Biochemist: The target is a DUF721 domain-containing protein from a Planctomycetaceae bacterium.

Target sequence: MSLKSLFQIITGQAKLKRLAENLAHACSSVVWQKVESRIDTMTHSQARGYVRVKAGRTVRLILSDTLRRNLIPPRHQTKVLELTMDAIVEQALLKYRGQQPQTLGLQRAA

Starting antibody Fv, numbered sequentially along each chain: VH: QVQLVQSGAEVKKPGSSVKVSCKASGYTFTDYFIHWVRQAPGQGLEWMGWIYPSDGGSQYNEKFKGRVTITADKSTSTAYMELSSLRSEDTAVYYCARADEYFDYWGQGTTVTVSS VL: DIQMTQSPSSLSASVGDRVTITCKASQNILDELAWYQQKPGKAPKSLISSASILESGVPSRFSGSGSGTDFTLTISSLQPEDFATYFCQQDYSKTITFGQGTKVEIK

A model of the two together, with the target as the first chain:
């Protein structure tokens, strides 16, 4: 095993997570635009599921282009997809929580 | 394979209730919304409501509010739609559908006929 | 509620014809539009999502376009299995609504 290959293995998890976060940020406003009209009437659990299904095609399209450019080793492609979806969902849920009256009241009262 | 299998056809009298089942398989039942859509003879499609099986929460089209109840049983991966105070205009085919960005899988439909 | 208006309500066409069906939303729905095909006695089948994305297993003669309020489904060369009713659907608002349908019949 070359030193380059060993180095890539040691740092691979951090790279995958950072790539996923960057992809999530790139999608953030588009995904929010798709969900914002309906999400305010949902529970947190429903909102999570809703964002996940609404973001799925956008994520797969962006990731497919990245994979086509051979930027991600094949063995990591499923993991990057999972991490990107998780990051998009969490970013949208931050906006969702910031719009909830209880969350806004607690922030100001604290 | 994702599959939604609905209960069989029903003939009902006005004023009664009907409960249609939708058994899901081939995916994680709690990860997706299940919607109910009906189609009267020769008519278009009409959305009735959804359920999120993970928490059992539901939302209904205002047209049916007060008459429709949508539930789910996580242990059997089955969604249910109950419509009460049936009228002749409720005669339709009732579908369940799994929601992705769109309704990617549909049940086969359950014909409900309301007649005196 | 967002009203979805399809045109035409029905049409007659021959095998090999180019068919165009339009769907107009009463307000901006971004690209949150799907197209379905339904044959008599069958559940609807998904053809197109997000206005223009062809679903897996759908023949390439089907295409969708549009955004905002005006959307089009095109069948470039009609085949015998394409005689059916087609519906558009918006999934942008809290209440999901469908177009009234377009029946494509044999001429």

Structural biologist: All structures and effects here are computed predictions, with no experiment to confirm them.

Biochemist: What does the first step, H:D55N, do?

Structural biologist: It is predicted to weaken binding greatly. In CDR-H2, H:Asp55 hydrogen bonds to the target's Thr43 and Gln46, and with asparagine the antibody can no longer be placed reliably. The two side chains are similar in size, so these bonds may need the charged carboxylate as an acceptor.

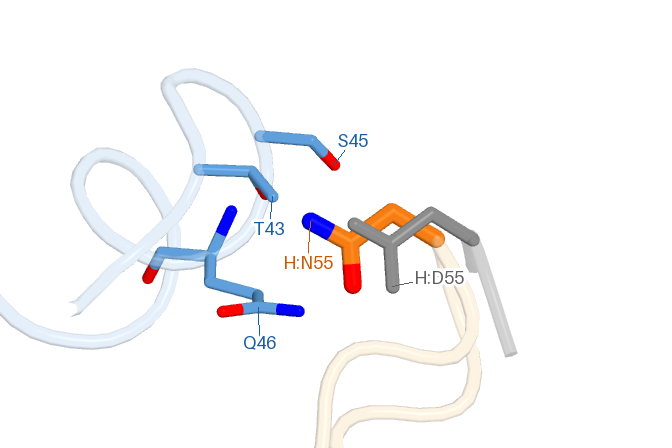
H:D55N overlaid on the earlier pose near target Thr43, Ser45 and Gln46, with the old side chain gray, the new one orange and target residues blue. Here and below, any dashes link polar atoms that lie close in one sampled model; a bond that most other predictions lack is treated as absent in the text.

Biochemist: And H:Y52L, in the same loop?

Structural biologist: That variant is predicted to bind worse. H:Tyr52 lies against target Ser45, Gln46 and Gly49, whereas leucine leaves the binding mode uncertain. Glycine exposes a flat patch of helix, which a ring probably covers better than a branched side chain.

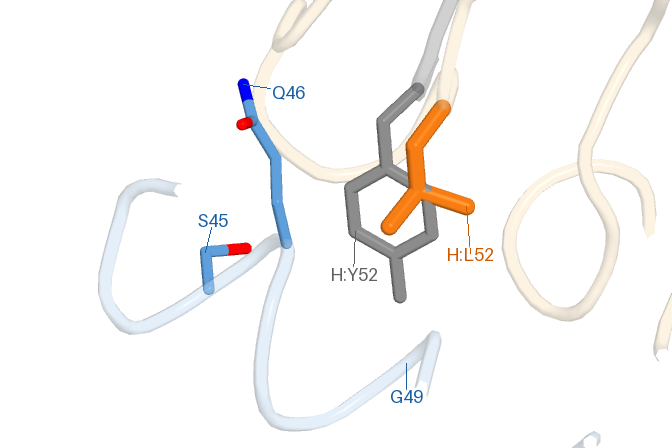
H:Y52L overlaid on the earlier pose, with target Ser45, Gln46 and Gly49.

Biochemist: What about H:A99E in CDR-H3?

Structural biologist: It is predicted to boost binding substantially, and becomes the current lead. The alanine only grazes target Val53, but glutamate forms a salt bridge with target Arg38, and H:Glu101 gains a hydrogen bond to the backbone of target Arg57. L:Asp91 and L:Ser93 give up their bonds to Arg38, so the new acid appears to be a better-placed partner for that arginine.

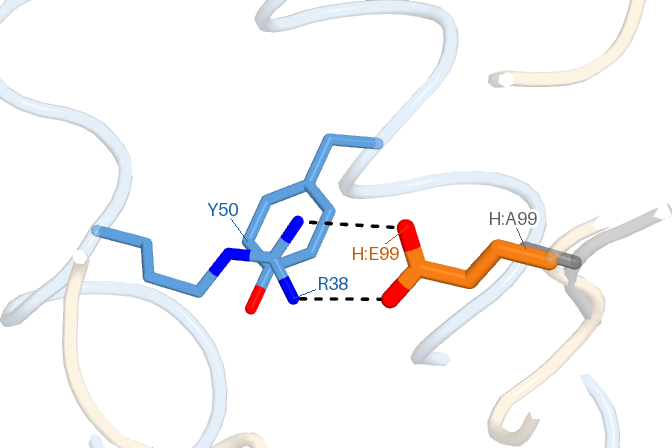
H:A99E with target Arg38 and Tyr50.

Biochemist: How does L:S50Y compare with that lead?

Structural biologist: The modelled interface deteriorates. The CDR-L2 serine has no consistent contact, while tyrosine leans on target Lys34 and hydrogen bonds to the backbone of target Lys54. Those gains don't explain the result, though the ring might crowd the lysines.

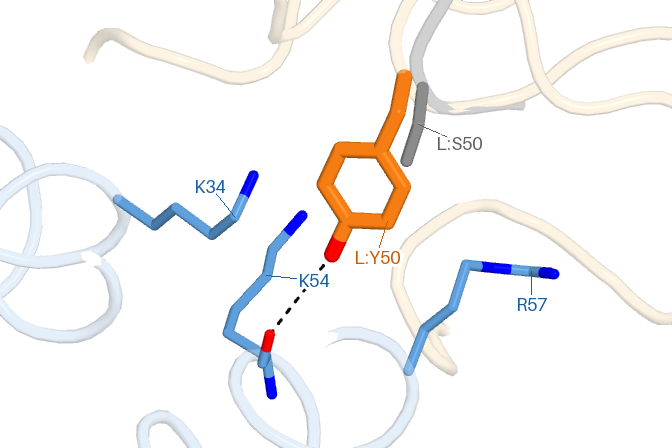
L:S50Y with target Lys34, Lys54 and Arg57.

Biochemist: What happens with H:Y52F?

Structural biologist: Predicted binding is about the same, so tyrosine stays. In this lead it covers target Ser45 and Gln46, and phenylalanine covers both plus Gly49. Taken with the leucine result, this suggests that the ring matters and the hydroxyl is dispensable.

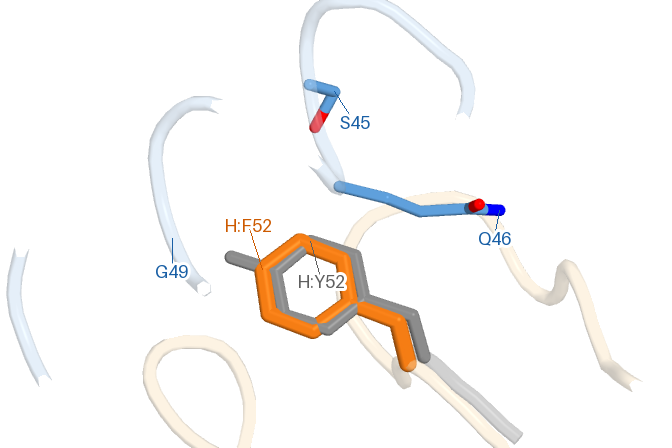
H:Y52F with target Ser45, Gln46 and Gly49.

Biochemist: And the same swap in CDR-L3, L:Y92F?

Structural biologist: The modelled interface holds steady, and the lead is unchanged. Both residues rest against target Ser37 and share a backbone hydrogen bond with it, and neither contact calls for the tyrosine hydroxyl.

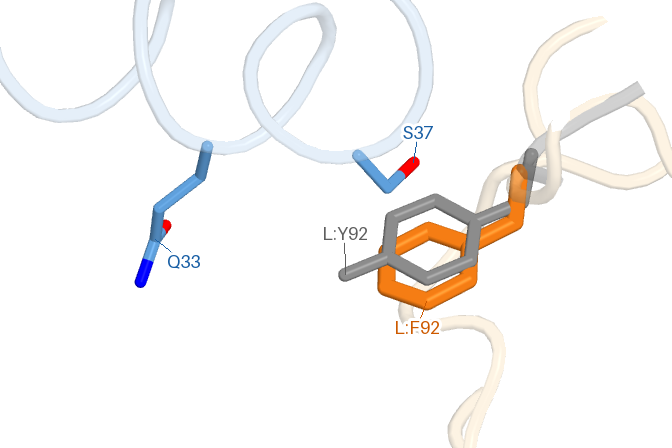
L:Y92F with target Gln33 and Ser37.

Biochemist: What does L:E55H do?

Structural biologist: It makes no clear difference to predicted binding and is not kept. L:Glu55 in CDR-L2 forms a salt bridge with target Arg57, which histidine only brushes. That bridge seems to contribute little, perhaps because H:Glu101 also engages the arginine.

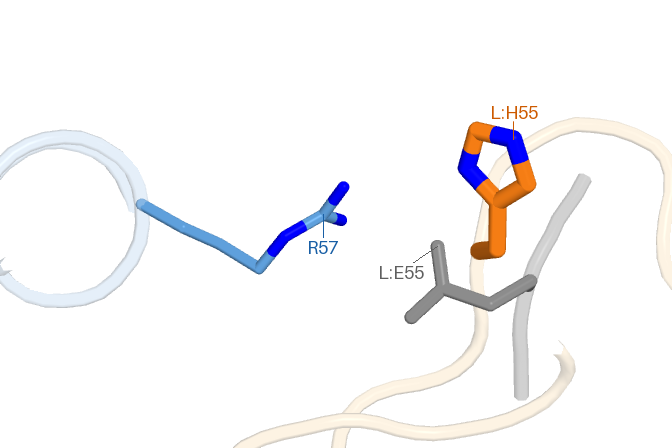
L:E55H with target Arg57.

Biochemist: Then L:E32N, in CDR-L1?

Structural biologist: This one is predicted to bind more tightly, and it takes over as the current lead. The glutamate forms salt bridges with target Lys34 and Lys54, while asparagine makes only light contact with target Gln33 and Lys34. Elsewhere, H:Trp50 settles against target Met42. The lost bridges don't account for a gain, but with L:Asp31, L:Asp91 and H:Glu99 also facing this basic patch, removing one acid may ease repulsion among them.

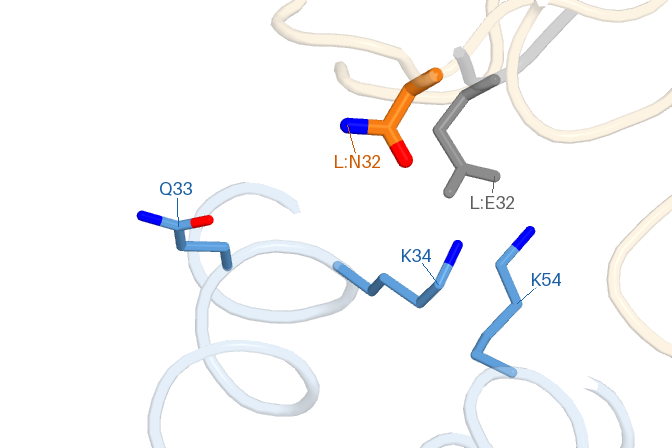
L:E32N with target Gln33, Lys34 and Lys54.

Biochemist: How does L:I96V fare?

Structural biologist: It is predicted to bind about as well, so isoleucine remains. Either side chain sits in CDR-L3 at the fringe of target Arg38, and one carbon fewer apparently matters little there.

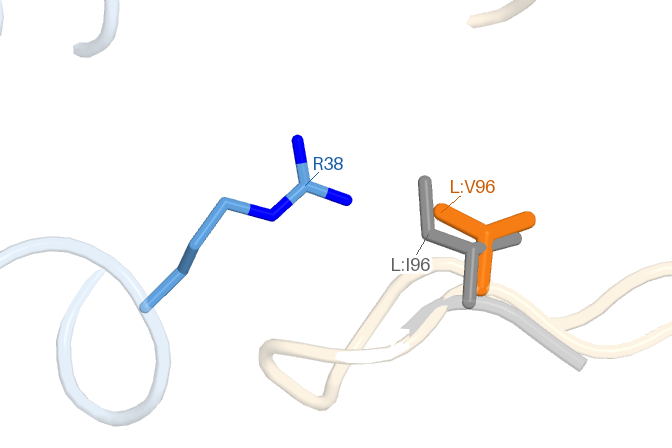
L:I96V with target Arg38.

Biochemist: And L:L30I?

Structural biologist: Predicted binding hardly moves, and the lead keeps leucine. That CDR-L1 residue rests on target Gln33, which isoleucine only skims. The variant also loses the salt bridge that H:Glu99 now makes to target Lys54, a hydrogen bond from L:Ser49 to target Arg57, and the contact of L:Lys94 with target Arg38. These losses carry no evident cost, so not every modelled contact is essential.

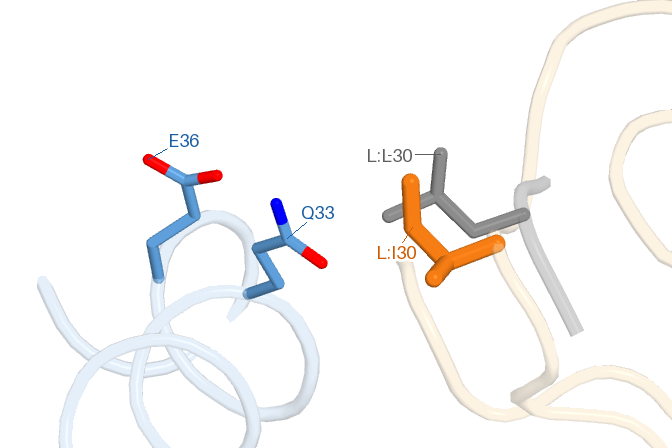
L:L30I with target Gln33 and Glu36.

Biochemist: What about H:E99D?

Structural biologist: It is predicted to diminish binding. Glutamate bridges both target Arg38 and Lys54, but aspartate keeps only Lys54. L:Ile96 gains contact with Arg38, while L:Ser49 loses its bond to target Arg57. The charge is the same, so glutamate's extra methylene probably supplies the reach to Arg38, which alanine also lacks.

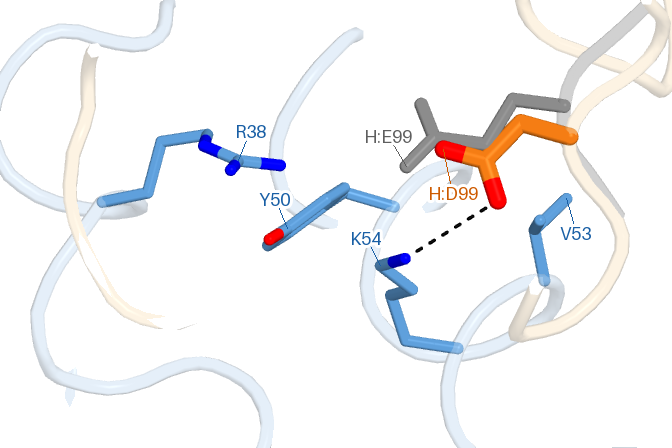
H:E99D with target Arg38, Tyr50, Val53 and Lys54.

Biochemist: What comes of H:S58F in CDR-H2?

Structural biologist: The variant is predicted to bind more weakly. Neither serine nor phenylalanine makes a lasting target contact, but H:Tyr52 slips off target Gly49. The bulky ring may disturb the loop, although the contacts leave the cause unclear.

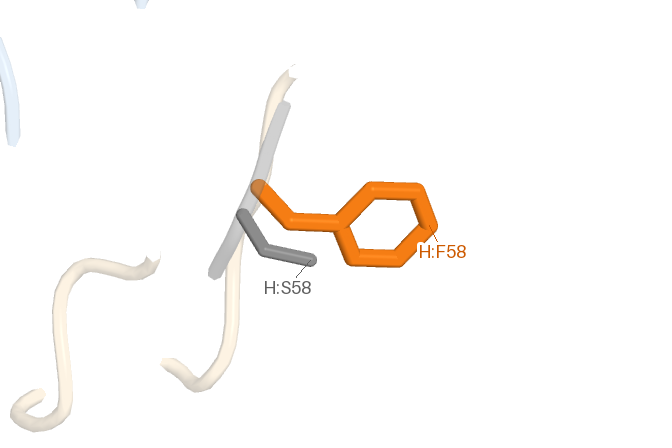
H:S58F, with no target residue near enough to be drawn.

Biochemist: And L:I53Y in CDR-L2?

Structural biologist: The modelled interface improves, making this the current lead. Isoleucine only just reaches target Arg57 and Thr58, whereas tyrosine lies firmly against Arg57. An aromatic face suits arginine's long chain and flat, charged tip, which plausibly explains the gain.

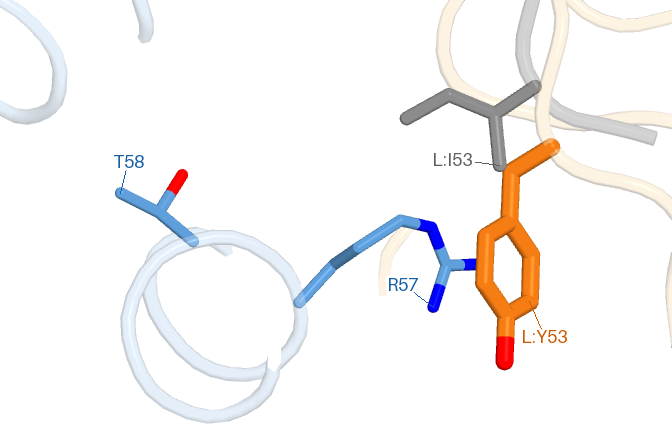
L:I53Y with target Arg57 and Thr58.

Biochemist: What does H:F33R do in CDR-H1?

Structural biologist: It is predicted to bind far worse. H:Phe33 nestles against target Met42, Gln46 and Tyr50, and with arginine no dependable arrangement of the complex emerges. The change likely strips a hydrophobic anchor while bringing positive charge near target Arg38.

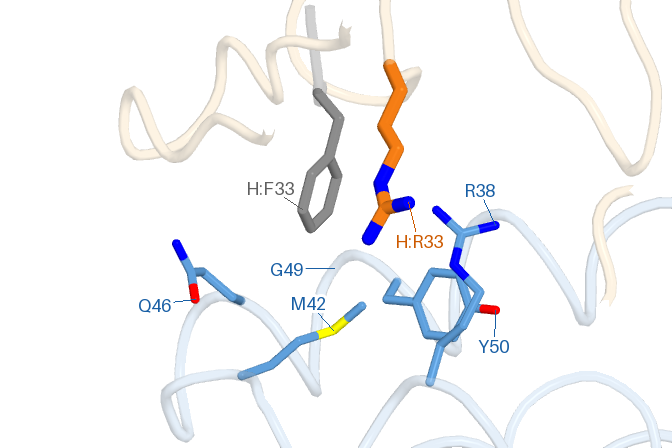
H:F33R with target Arg38, Met42, Gln46, Gly49 and Tyr50.

Biochemist: How about L:K94V in CDR-L3?

Structural biologist: It is predicted to weaken binding. The lysine makes only glancing contact with target Arg38 and Thr41, and valine sits more snugly against both, so these contacts don't explain the drop. Lysine forms a salt bridge with target Asp40 in the starting design, so its charge might still help.

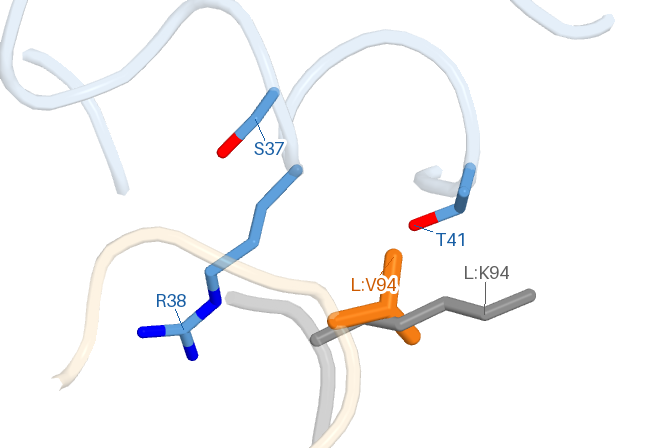
L:K94V with target Ser37, Arg38 and Thr41.

Biochemist: And H:Y52F again, on the current lead?

Structural biologist: Predicted binding is again essentially unchanged, and tyrosine stays. Both rings cover target Ser45, Gln46 and Gly49, so the hydroxyl looks optional in this background too.

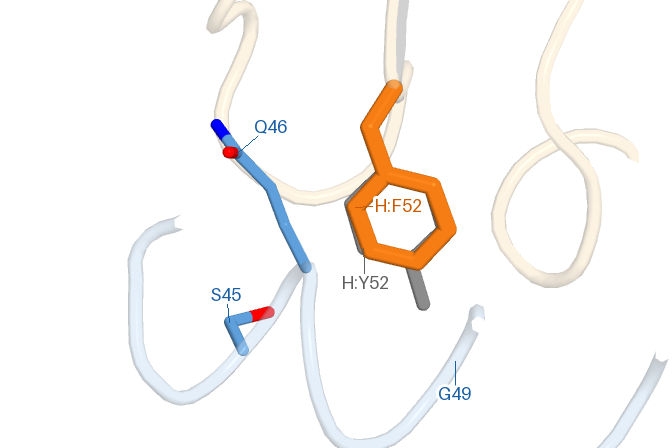
H:Y52F in the current lead, with target Ser45, Gln46 and Gly49.

Biochemist: Which design comes out best overall?

Structural biologist: The one carrying H:A99E + L:E32N + L:I53Y. It is predicted to bind much better than the starting antibody, and its interface is modelled with confidence.

Final sequence: VH: QVQLVQSGAEVKKPGSSVKVSCKASGYTFTDYFIHWVRQAPGQGLEWMGWIYPSDGGSQYNEKFKGRVTITADKSTSTAYMELSSLRSEDTAVYYCAREDEYFDYWGQGTTVTVSS VL: DIQMTQSPSSLSASVGDRVTITCKASQNILDNLAWYQQKPGKAPKSLISSASYLESGVPSRFSGSGSGTDFTLTISSLQPEDFATYFCQQDYSKTITFGQGTKVEIK

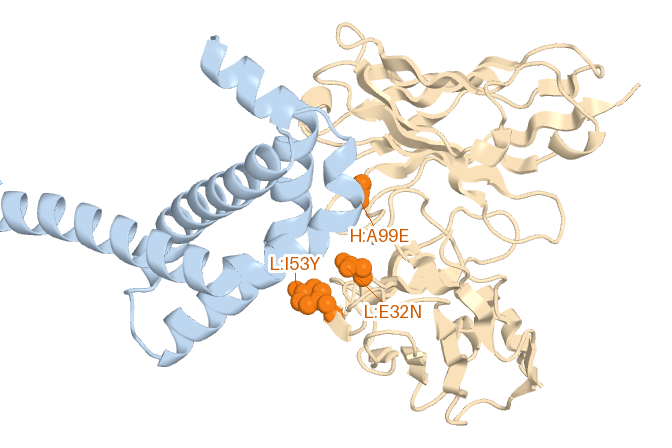
The final complex, with the target pale blue, the antibody pale orange and the side chains that differ from the start as orange spheres.

Biochemist: So what does this target want from a binder?

Structural biologist: On the target patch from Met42 to Tyr50, the predictions favor aromatic rings and a hydrogen bond acceptor: H:Phe33, tyrosine or phenylalanine at H:52, and H:Asp55 with its charge intact. H:Trp50 and H:Gln59 also contact this region, and H:Tyr32 and H:Glu101 meet the adjoining helix, though none of these four is varied.

On the target's basic face, they favor a glutamate at H:99 long enough to span Arg38 and Lys54, with L:Asp91 also pairing with Lys54, and tyrosine at L:53 against Arg57. Placement seems to count for more than total negative charge, since neutral asparagine is preferred at L:32 and histidine is tolerated at L:55. Conservative swaps at L:30, L:92 and L:96 make little predicted difference.

The predictions argue against arginine at H:33, leucine at H:52, asparagine at H:55, a shorter acid at H:99, valine at L:94, and bulky rings in place of H:Ser58 or L:Ser50.